A phenylalanine, the only aromatic residue in a patch rich in aspartate and glutamate, marks the site on our target, an acyl carrier protein from Mycoplasmatota. The binder is a 118-residue nanobody. All structures and binding effects described here are computed rather than measured, and they may be mistaken.

Target sequence: MDNRKEIILLELKKLSKKKNISLDDNIKEIGIDSLDLAELVFEAEAKFGVELSDEQLAEIKTVKDIISIFSN

Starting nanobody: QVKLEESGGGLVQAGGSLRLSCAASGRTFSDYSMGWFRQTPGKERELVAAISRDGTRMHYADSVKGRFTISRDNAKSTVYLQMNSLKPEDTAVYYCAAKRRGDDDVYWGPGTQVTVSS

The two are predicted to dock like this:
């Protein structure tokens, strides 16, 4: 069930300027820009069969926020 | 490497419309998610709109939702931003951006100025 968390963390690690990321890390501060985030979300939506609203995307601030949205 | 070039910017009165184009050359365009960003002096670039590789999914900033439409034509290697009901607060340099899955870098165009007068 929670292999989504591991998949998302792996993708975030590839995009991050920080070598080790934590759930409390702010997406912007670890070097993931808005297009990187949008691309990750597009792929996750397709892979996991979900659809985020623009409001949900705008509310993402931390690594934990991303994982929470996709780990239902 | 992909190379991006924006066009279609200019001066327009409030309430007017502009259509921005971003032509891509180099690598296969259909491998890239695309975005439009804008920046005013002294502020960070903000995402205006993003579109998926196949063009079937789009996201918009709240400030432009319902007024701007992103689209792409993969056969012409071009992404568009249709800007309607323009406001003075839409005044900015608009940048086209491309991201390929697996690449570390986002690729940017040089930008095109949009100026909306009251």
């Amino acid at each position: 069930m929670d292999n989504r968390k591991e998949i998302i963390l792996l993708e975030l690690k590839k995009l991050s300027k920080k070598k080790n990321i934590s759930l409390d890390d702010n997406i912007k501060e670890i070097g993931i820009d808005s297009l990187d985030l949008a691309e990750l979300v597009f792929e996750a939506e397709a892979k996991f069969g979900v659809e985020l609203s623009d409001e949900q995307l705008a509310e993402i601030k931390t690594v934990k926020d991303i994982i929470s949205i996709f780990s239902n | 490497q992909v190379k991006l070039e924006e066009s279609g910017g200019g001066l327009v009165q409030a309430g007017g419309s502009l259509r921005l184009s971003c032509a891509a050359s180099g690598r296969t365009f259909s491998d890239y998610s695309m975005g439009w960003f804008r920046q005013t002096p002294g502020k960070e670039r903000e995402l205006v709109a993003a579109i998926s590789r196949d063009g079937t999914r789009m996201h918009y900033a709240d400030s432009v939702k319902g007024r701007f439409t992103i689209s792409r034509d993969n056969a012409k290697s071009t992404v568009y931003l249709q800007m309607n009901s323009l406001k003075p607060e839409d005044t900015a340099v608009y940048y086209c951006a491309a991201k390929r899955r697996g690449d570390d870098d986002v690729y940017w165009g040089p930008g095109t100025q949009v100026t909306v007068s009251s």

Residues are numbered sequentially along each chain, without an antibody numbering scheme. At the start, the nanobody's CDR2 loop gathers around the target's Phe42, CDR3 offers basic side chains to nearby acids, and framework residues cover the target's Ser34 and Leu35. Each round makes one swap in the parent sequence, the best design so far, and is judged against it.

## Round 1: position 35

We begin with threonine in place of the nanobody's Gly35, a CDR1 residue that only grazes the target's Leu35. The swap is predicted to weaken binding. No reliable pose emerges, so we can only suspect that there is too little room for a branched side chain. Glycine stays.

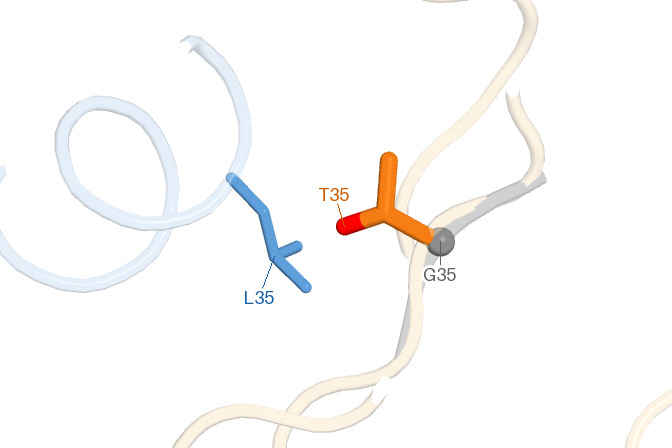
Threonine in place of Gly35 near the target's Leu35, overlaid on the parent's pose, with the old residue gray, the new orange and the target blue. Dashes in these pictures mark polar contacts in a single prediction; the text counts only contacts that most of the models share.

## Round 2: position 101

Lysine goes in place of Arg101 in CDR3, which forms salt bridges with the target's Glu11 and Glu39 and rests against Glu43. Predicted binding is about the same. Lysine makes a single bridge, to Glu43, suggesting that the exact acidic partner matters little. The parent keeps arginine.

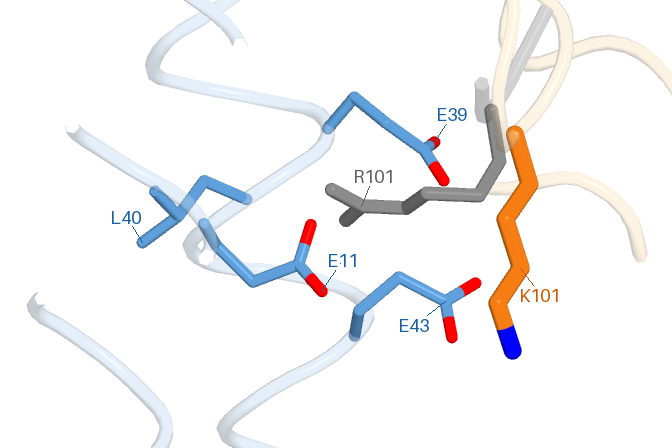
Lysine in place of Arg101, with the target's Glu11, Glu39, Leu40 and Glu43.

## Round 3: position 106

Next comes lysine in place of Val106, a CDR3 residue in faint contact with the target's Asp33, Leu35 and Asp36. This variant is predicted to bind far better and becomes the parent sequence. Lysine lies against Asp33 and Leu35 and bridges to both aspartates, although the nanobody loses the Lys99 bridge to Asp36, the Arg101 bridge to Glu39 and the Phe37 contact with Ser34. A polar side chain probably suits this acidic spot better than valine.

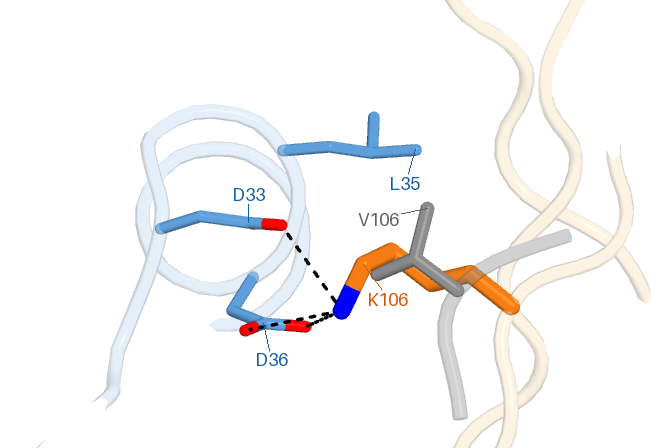
Lysine in place of Val106, with the target's Asp33, Leu35 and Asp36.

## Round 4: position 58

Here we try threonine in place of Met58 in CDR2, which hardly reaches the target's Phe42 and Asp54. The swap leaves predicted binding essentially unchanged. Threonine is just as peripheral, which likely explains the indifference, though the nanobody's Lys99 regains its bridge to Asp36. Methionine remains.

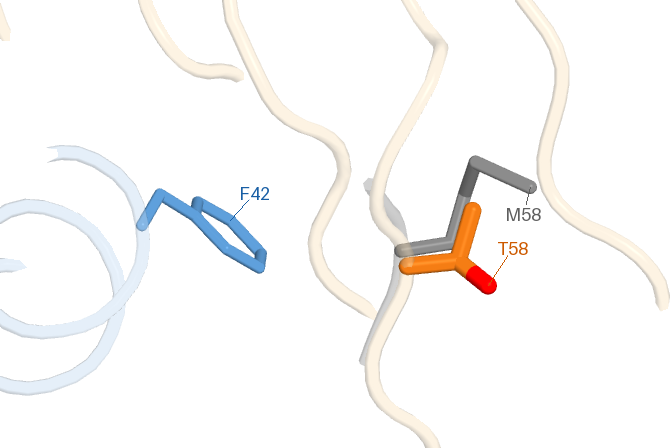
Threonine in place of Met58, with the target's Phe42.

## Round 5: position 106

Aspartate in place of Lys106 reverses the charge of a residue that bridges to the target's Asp33 and Asp36 and touches Leu35. The variant is predicted to bind about as well as the parent, which keeps lysine.

The new aspartate sits near two like charges, normally a penalty. Elsewhere, however, the nanobody's Lys99 pairs with Asp36, Arg101 with Glu11, and Phe37 meets Ser34 again. These contacts may compensate, and the result warns us against crediting round 3 to salt bridges alone.

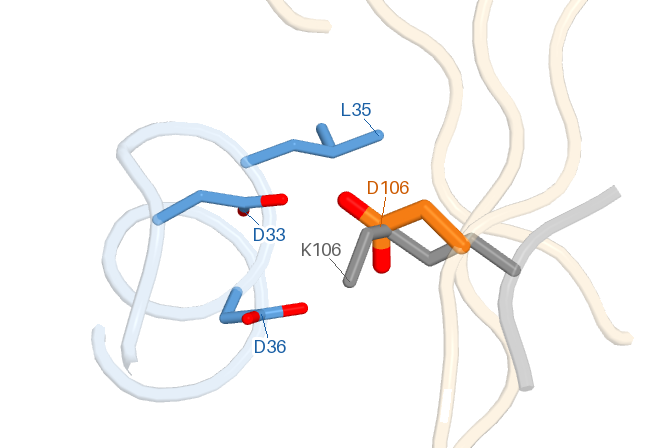
Aspartate in place of Lys106, with the target's Asp33, Leu35 and Asp36.

## Round 6: position 52

Ser52 in CDR2 leans on the target's Phe42. Glutamate in place of this serine is predicted to weaken binding. It still touches the ring, and the nanobody's Lys99 recovers its bridge to Asp36, so the contacts show no obvious fault. Extra negative charge near an acidic helix is a plausible cost. The swap is dropped.

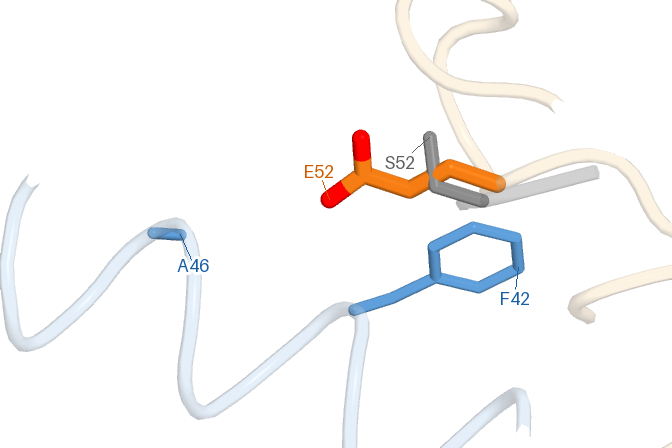
Glutamate in place of Ser52, with the target's Phe42 and Ala46.

## Round 7: position 33

Now we put lysine in place of Ser33, a CDR1 residue resting on the target's Glu39. The variant is predicted to bind far worse, and serine stays. The complex cannot be modelled with confidence. Although the charges are complementary, lysine may simply be too long for the space.

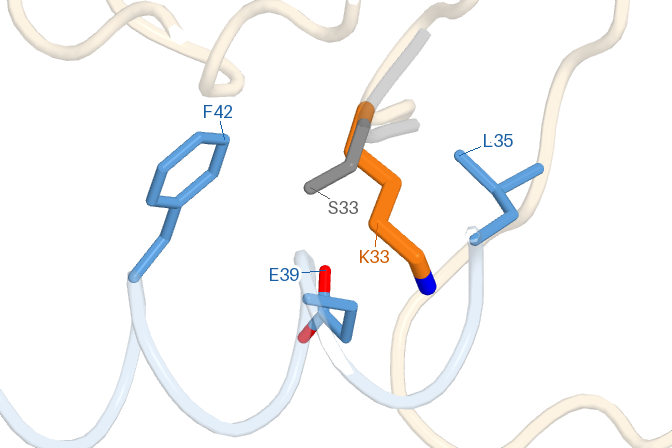
Lysine in place of Ser33, with the target's Leu35, Glu39 and Phe42.

## Round 8: position 57

This round tests asparagine in place of Arg57 in CDR2. The arginine lies against the target's Phe42 and Glu51, forms salt bridges with Glu45 and Glu51, and hydrogen-bonds to the backbone of Leu52. The swap is predicted to weaken binding greatly and is discarded. No dependable pose is found, but a short, neutral amide is unlikely to span those partners.

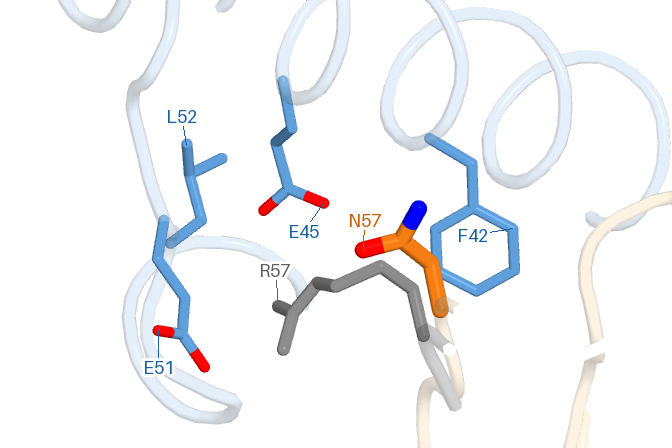
Asparagine in place of Arg57, with the target's Phe42, Glu45, Glu51 and Leu52.

## Round 9: position 57

Glycine in place of Arg57 removes the side chain that reaches the target's Phe42, Glu45, Glu51 and Leu52. This variant is also predicted to bind far worse. Its placement is again uncertain, as might happen when an anchoring residue is lost. Arginine is retained.

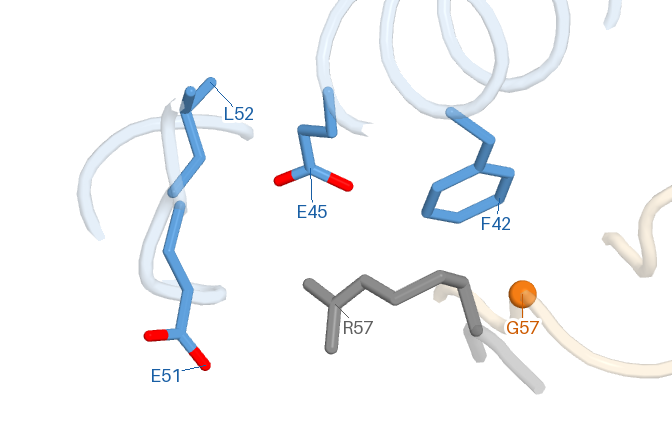
Glycine in place of Arg57, with the target's Phe42, Glu45, Glu51 and Leu52.

## Round 10: position 33

Threonine in place of Ser33 adds a methyl group to the residue touching the target's Glu39. The swap is predicted to strengthen binding, and it joins the parent sequence. Threonine keeps the Glu39 contact and also reaches Phe42, apparently filling a small gap beside the ring without needing the room that lysine would.

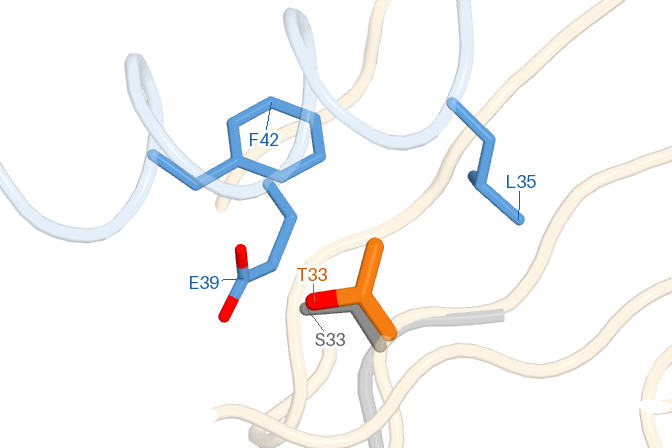
Threonine in place of Ser33, with the target's Leu35, Glu39 and Phe42.

## Round 11: position 33

We follow with histidine in place of Thr33, which sits against the target's Glu39 and Phe42. The design is predicted to bind far worse, so threonine stays. Histidine keeps both contacts and adds a hydrogen bond to Glu43, while the nanobody's Lys99 leaves Glu39 for Asp36. The contacts do not explain so large a loss, but together with the lysine result it suggests a size limit.

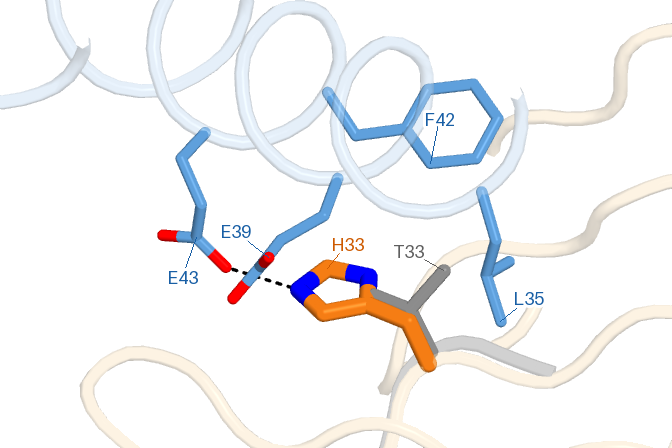
Histidine in place of Thr33, with the target's Leu35, Glu39, Phe42 and Glu43.

## Round 12: position 52

Asparagine goes in place of Ser52, whose partner is the target's Phe42. The variant is predicted to bind better and is carried forward. Asparagine touches the same ring, and the nanobody's His59 now also meets the target's Leu52. A modestly larger neutral side chain may settle CDR2 without glutamate's charge, though the contacts offer only a thin explanation.

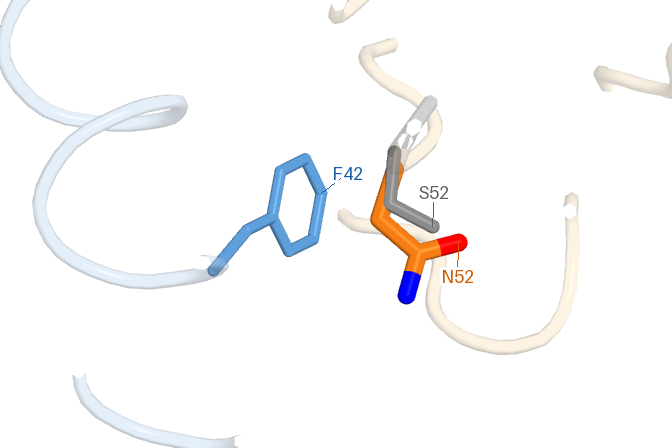
Asparagine in place of Ser52, with the target's Phe42.

## Round 13: position 57

Next is proline in place of Arg57, the link to the target's Phe42, Glu45, Glu51 and Leu52. The swap is predicted to weaken binding sharply and is not kept. Proline scarcely meets Phe42, and the nanobody shifts: its Thr33 and Ala50 lose their contacts, while Thr56 and Met58 move onto the ring. Losing arginine's network, perhaps along with proline's backbone constraint, seems to unseat the loop.

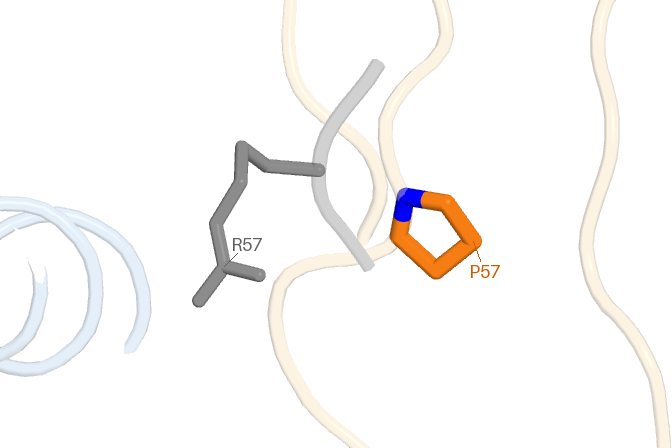
Proline in place of Arg57, with the parent nanobody overlaid on the new pose.

## Round 14: position 57

Leucine in place of Arg57 puts a hydrophobic side chain where arginine covers the target's Phe42 and bonds to Glu45, Glu51 and Leu52. It is predicted to bind far worse, leaving the parent unchanged. Leucine rests on Phe42 and Glu45 but makes no salt bridge or hydrogen bond. All the replacements tried here lack arginine's reach and charge, so packing alone appears insufficient.

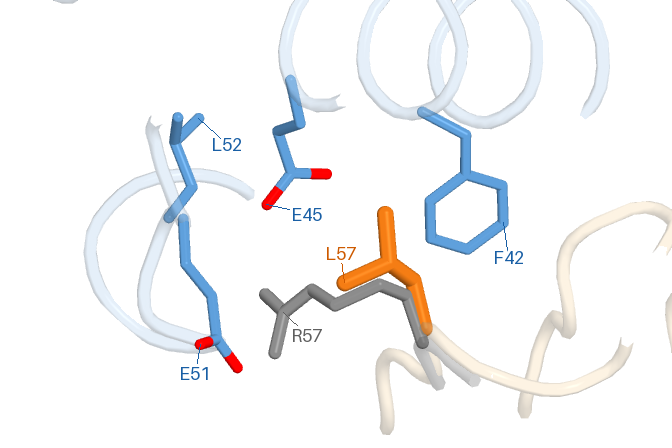
Leucine in place of Arg57, with the target's Phe42, Glu45, Glu51 and Leu52.

## Round 15: position 99

In CDR3 we try methionine in place of Lys99, which now lies along the target's Leu35 and Glu39. Predicted binding hardly moves. Methionine touches both, plus Asp36, while the nanobody's Leu47 gains Leu35 and Arg101 loses Glu43. A long, flexible chain may matter more here than charge. Lysine stays.

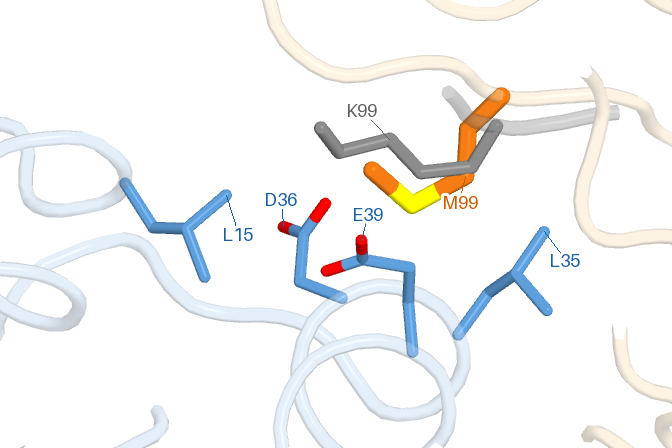
Methionine in place of Lys99, with the target's Leu15, Leu35, Asp36 and Glu39.

## Round 16: position 100

Lysine in place of Arg100 alters a CDR3 residue that merely brushes the target's Glu39. The two versions are predicted to bind about equally. Lysine is similarly remote and carries the same charge, so the target probably sees little difference. The parent keeps arginine.

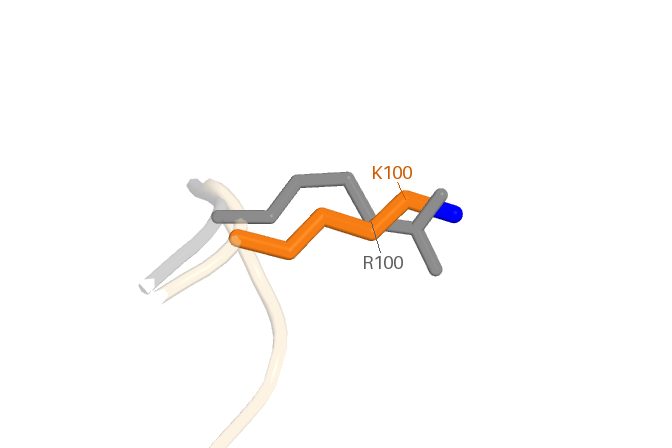
Lysine in place of Arg100, with no target residue near enough to show.

## Round 17: position 106

Valine in place of Lys106 restores the starting residue where lysine contacts the target's Asp33, Leu35 and Asp36 and bridges to both acids. The reversion is predicted to weaken binding, so lysine stays. Valine barely reaches these residues, and the return of the nanobody's Lys99 bridge to Asp36 and Phe37 contact with Ser34 seems not to compensate. Since aspartate was tolerated, polarity may count for more than the sign of the charge.

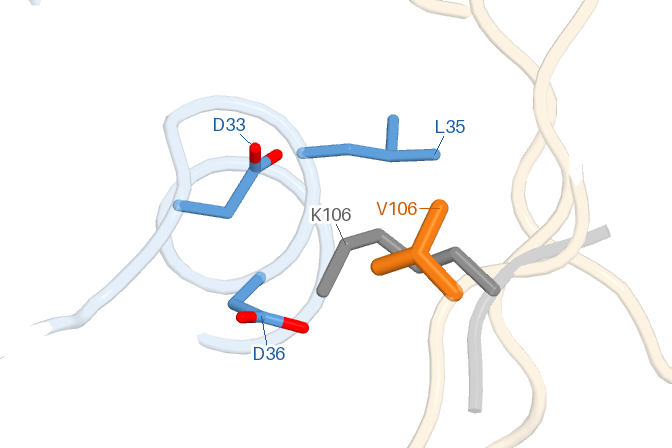
Valine in place of Lys106, with the target's Asp33, Leu35 and Asp36.

## Round 18: position 50

Valine goes in place of Ala50, a CDR2 residue against the target's Phe42. No clear change in binding is predicted. Valine adds a contact with the target's Ala38, while the nanobody's Lys106 stops packing against Asp33, and the two effects may cancel. Alanine remains.

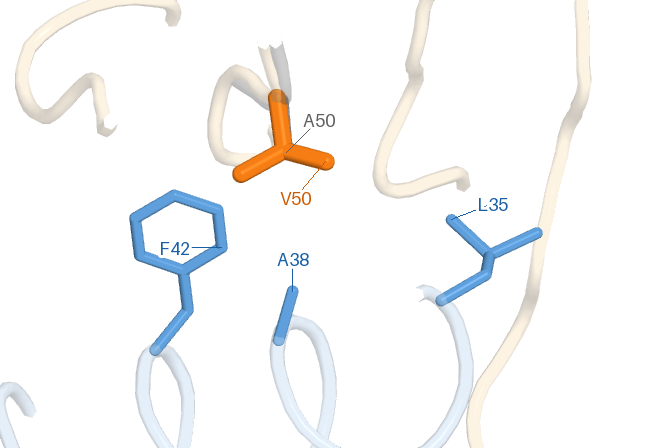
Valine in place of Ala50, with the target's Leu35, Ala38 and Phe42.

## What the target favors

The best design carries threonine in place of Ser33, asparagine in place of Ser52 and lysine in place of Val106. It is predicted to bind far better than the start, with a confidently modelled interface.

Final nanobody: QVKLEESGGGLVQAGGSLRLSCAASGRTFSDYTMGWFRQTPGKERELVAAINRDGTRMHYADSVKGRFTISRDNAKSTVYLQMNSLKPEDTAVYYCAAKRRGDDDKYWGPGTQVTVSS

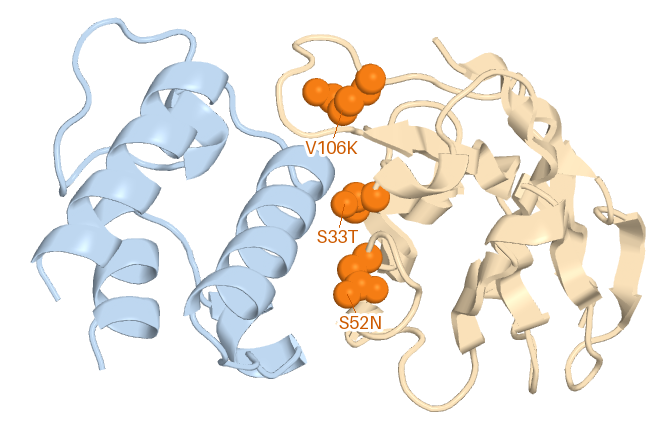
The final complex, with the target pale blue, the nanobody pale orange and the changed side chains as orange spheres.

The predictions favor surrounding the target's Phe42 with compact, neutral side chains: threonine at nanobody position 33, alanine or valine at 50, and asparagine at 52. Beside them, Arg57 appears essential, covering the ring while bonding to the target's Glu45, Glu51 and Leu52. Near the target's Asp33 and Asp36, position 106 favors a polar residue, with lysine retained and aspartate comparable.

The nanobody's His59, Tyr60 and Lys65 hold the target's Asp54, Arg53 pairs with Glu43, Glu44 pairs with Lys28, and Phe37 and Leu47 cover Leu35 and Ser34, though none of these was varied. Nanobody positions 58, 99, 100 and 101 tolerate the swaps tried.

The predictions argue against replacing Arg57, or placing a bulky residue at 33, threonine at 35, glutamate at 52 or valine at 106. Even on this acidic surface, they favor added positive charge only where the side chain seems to fit.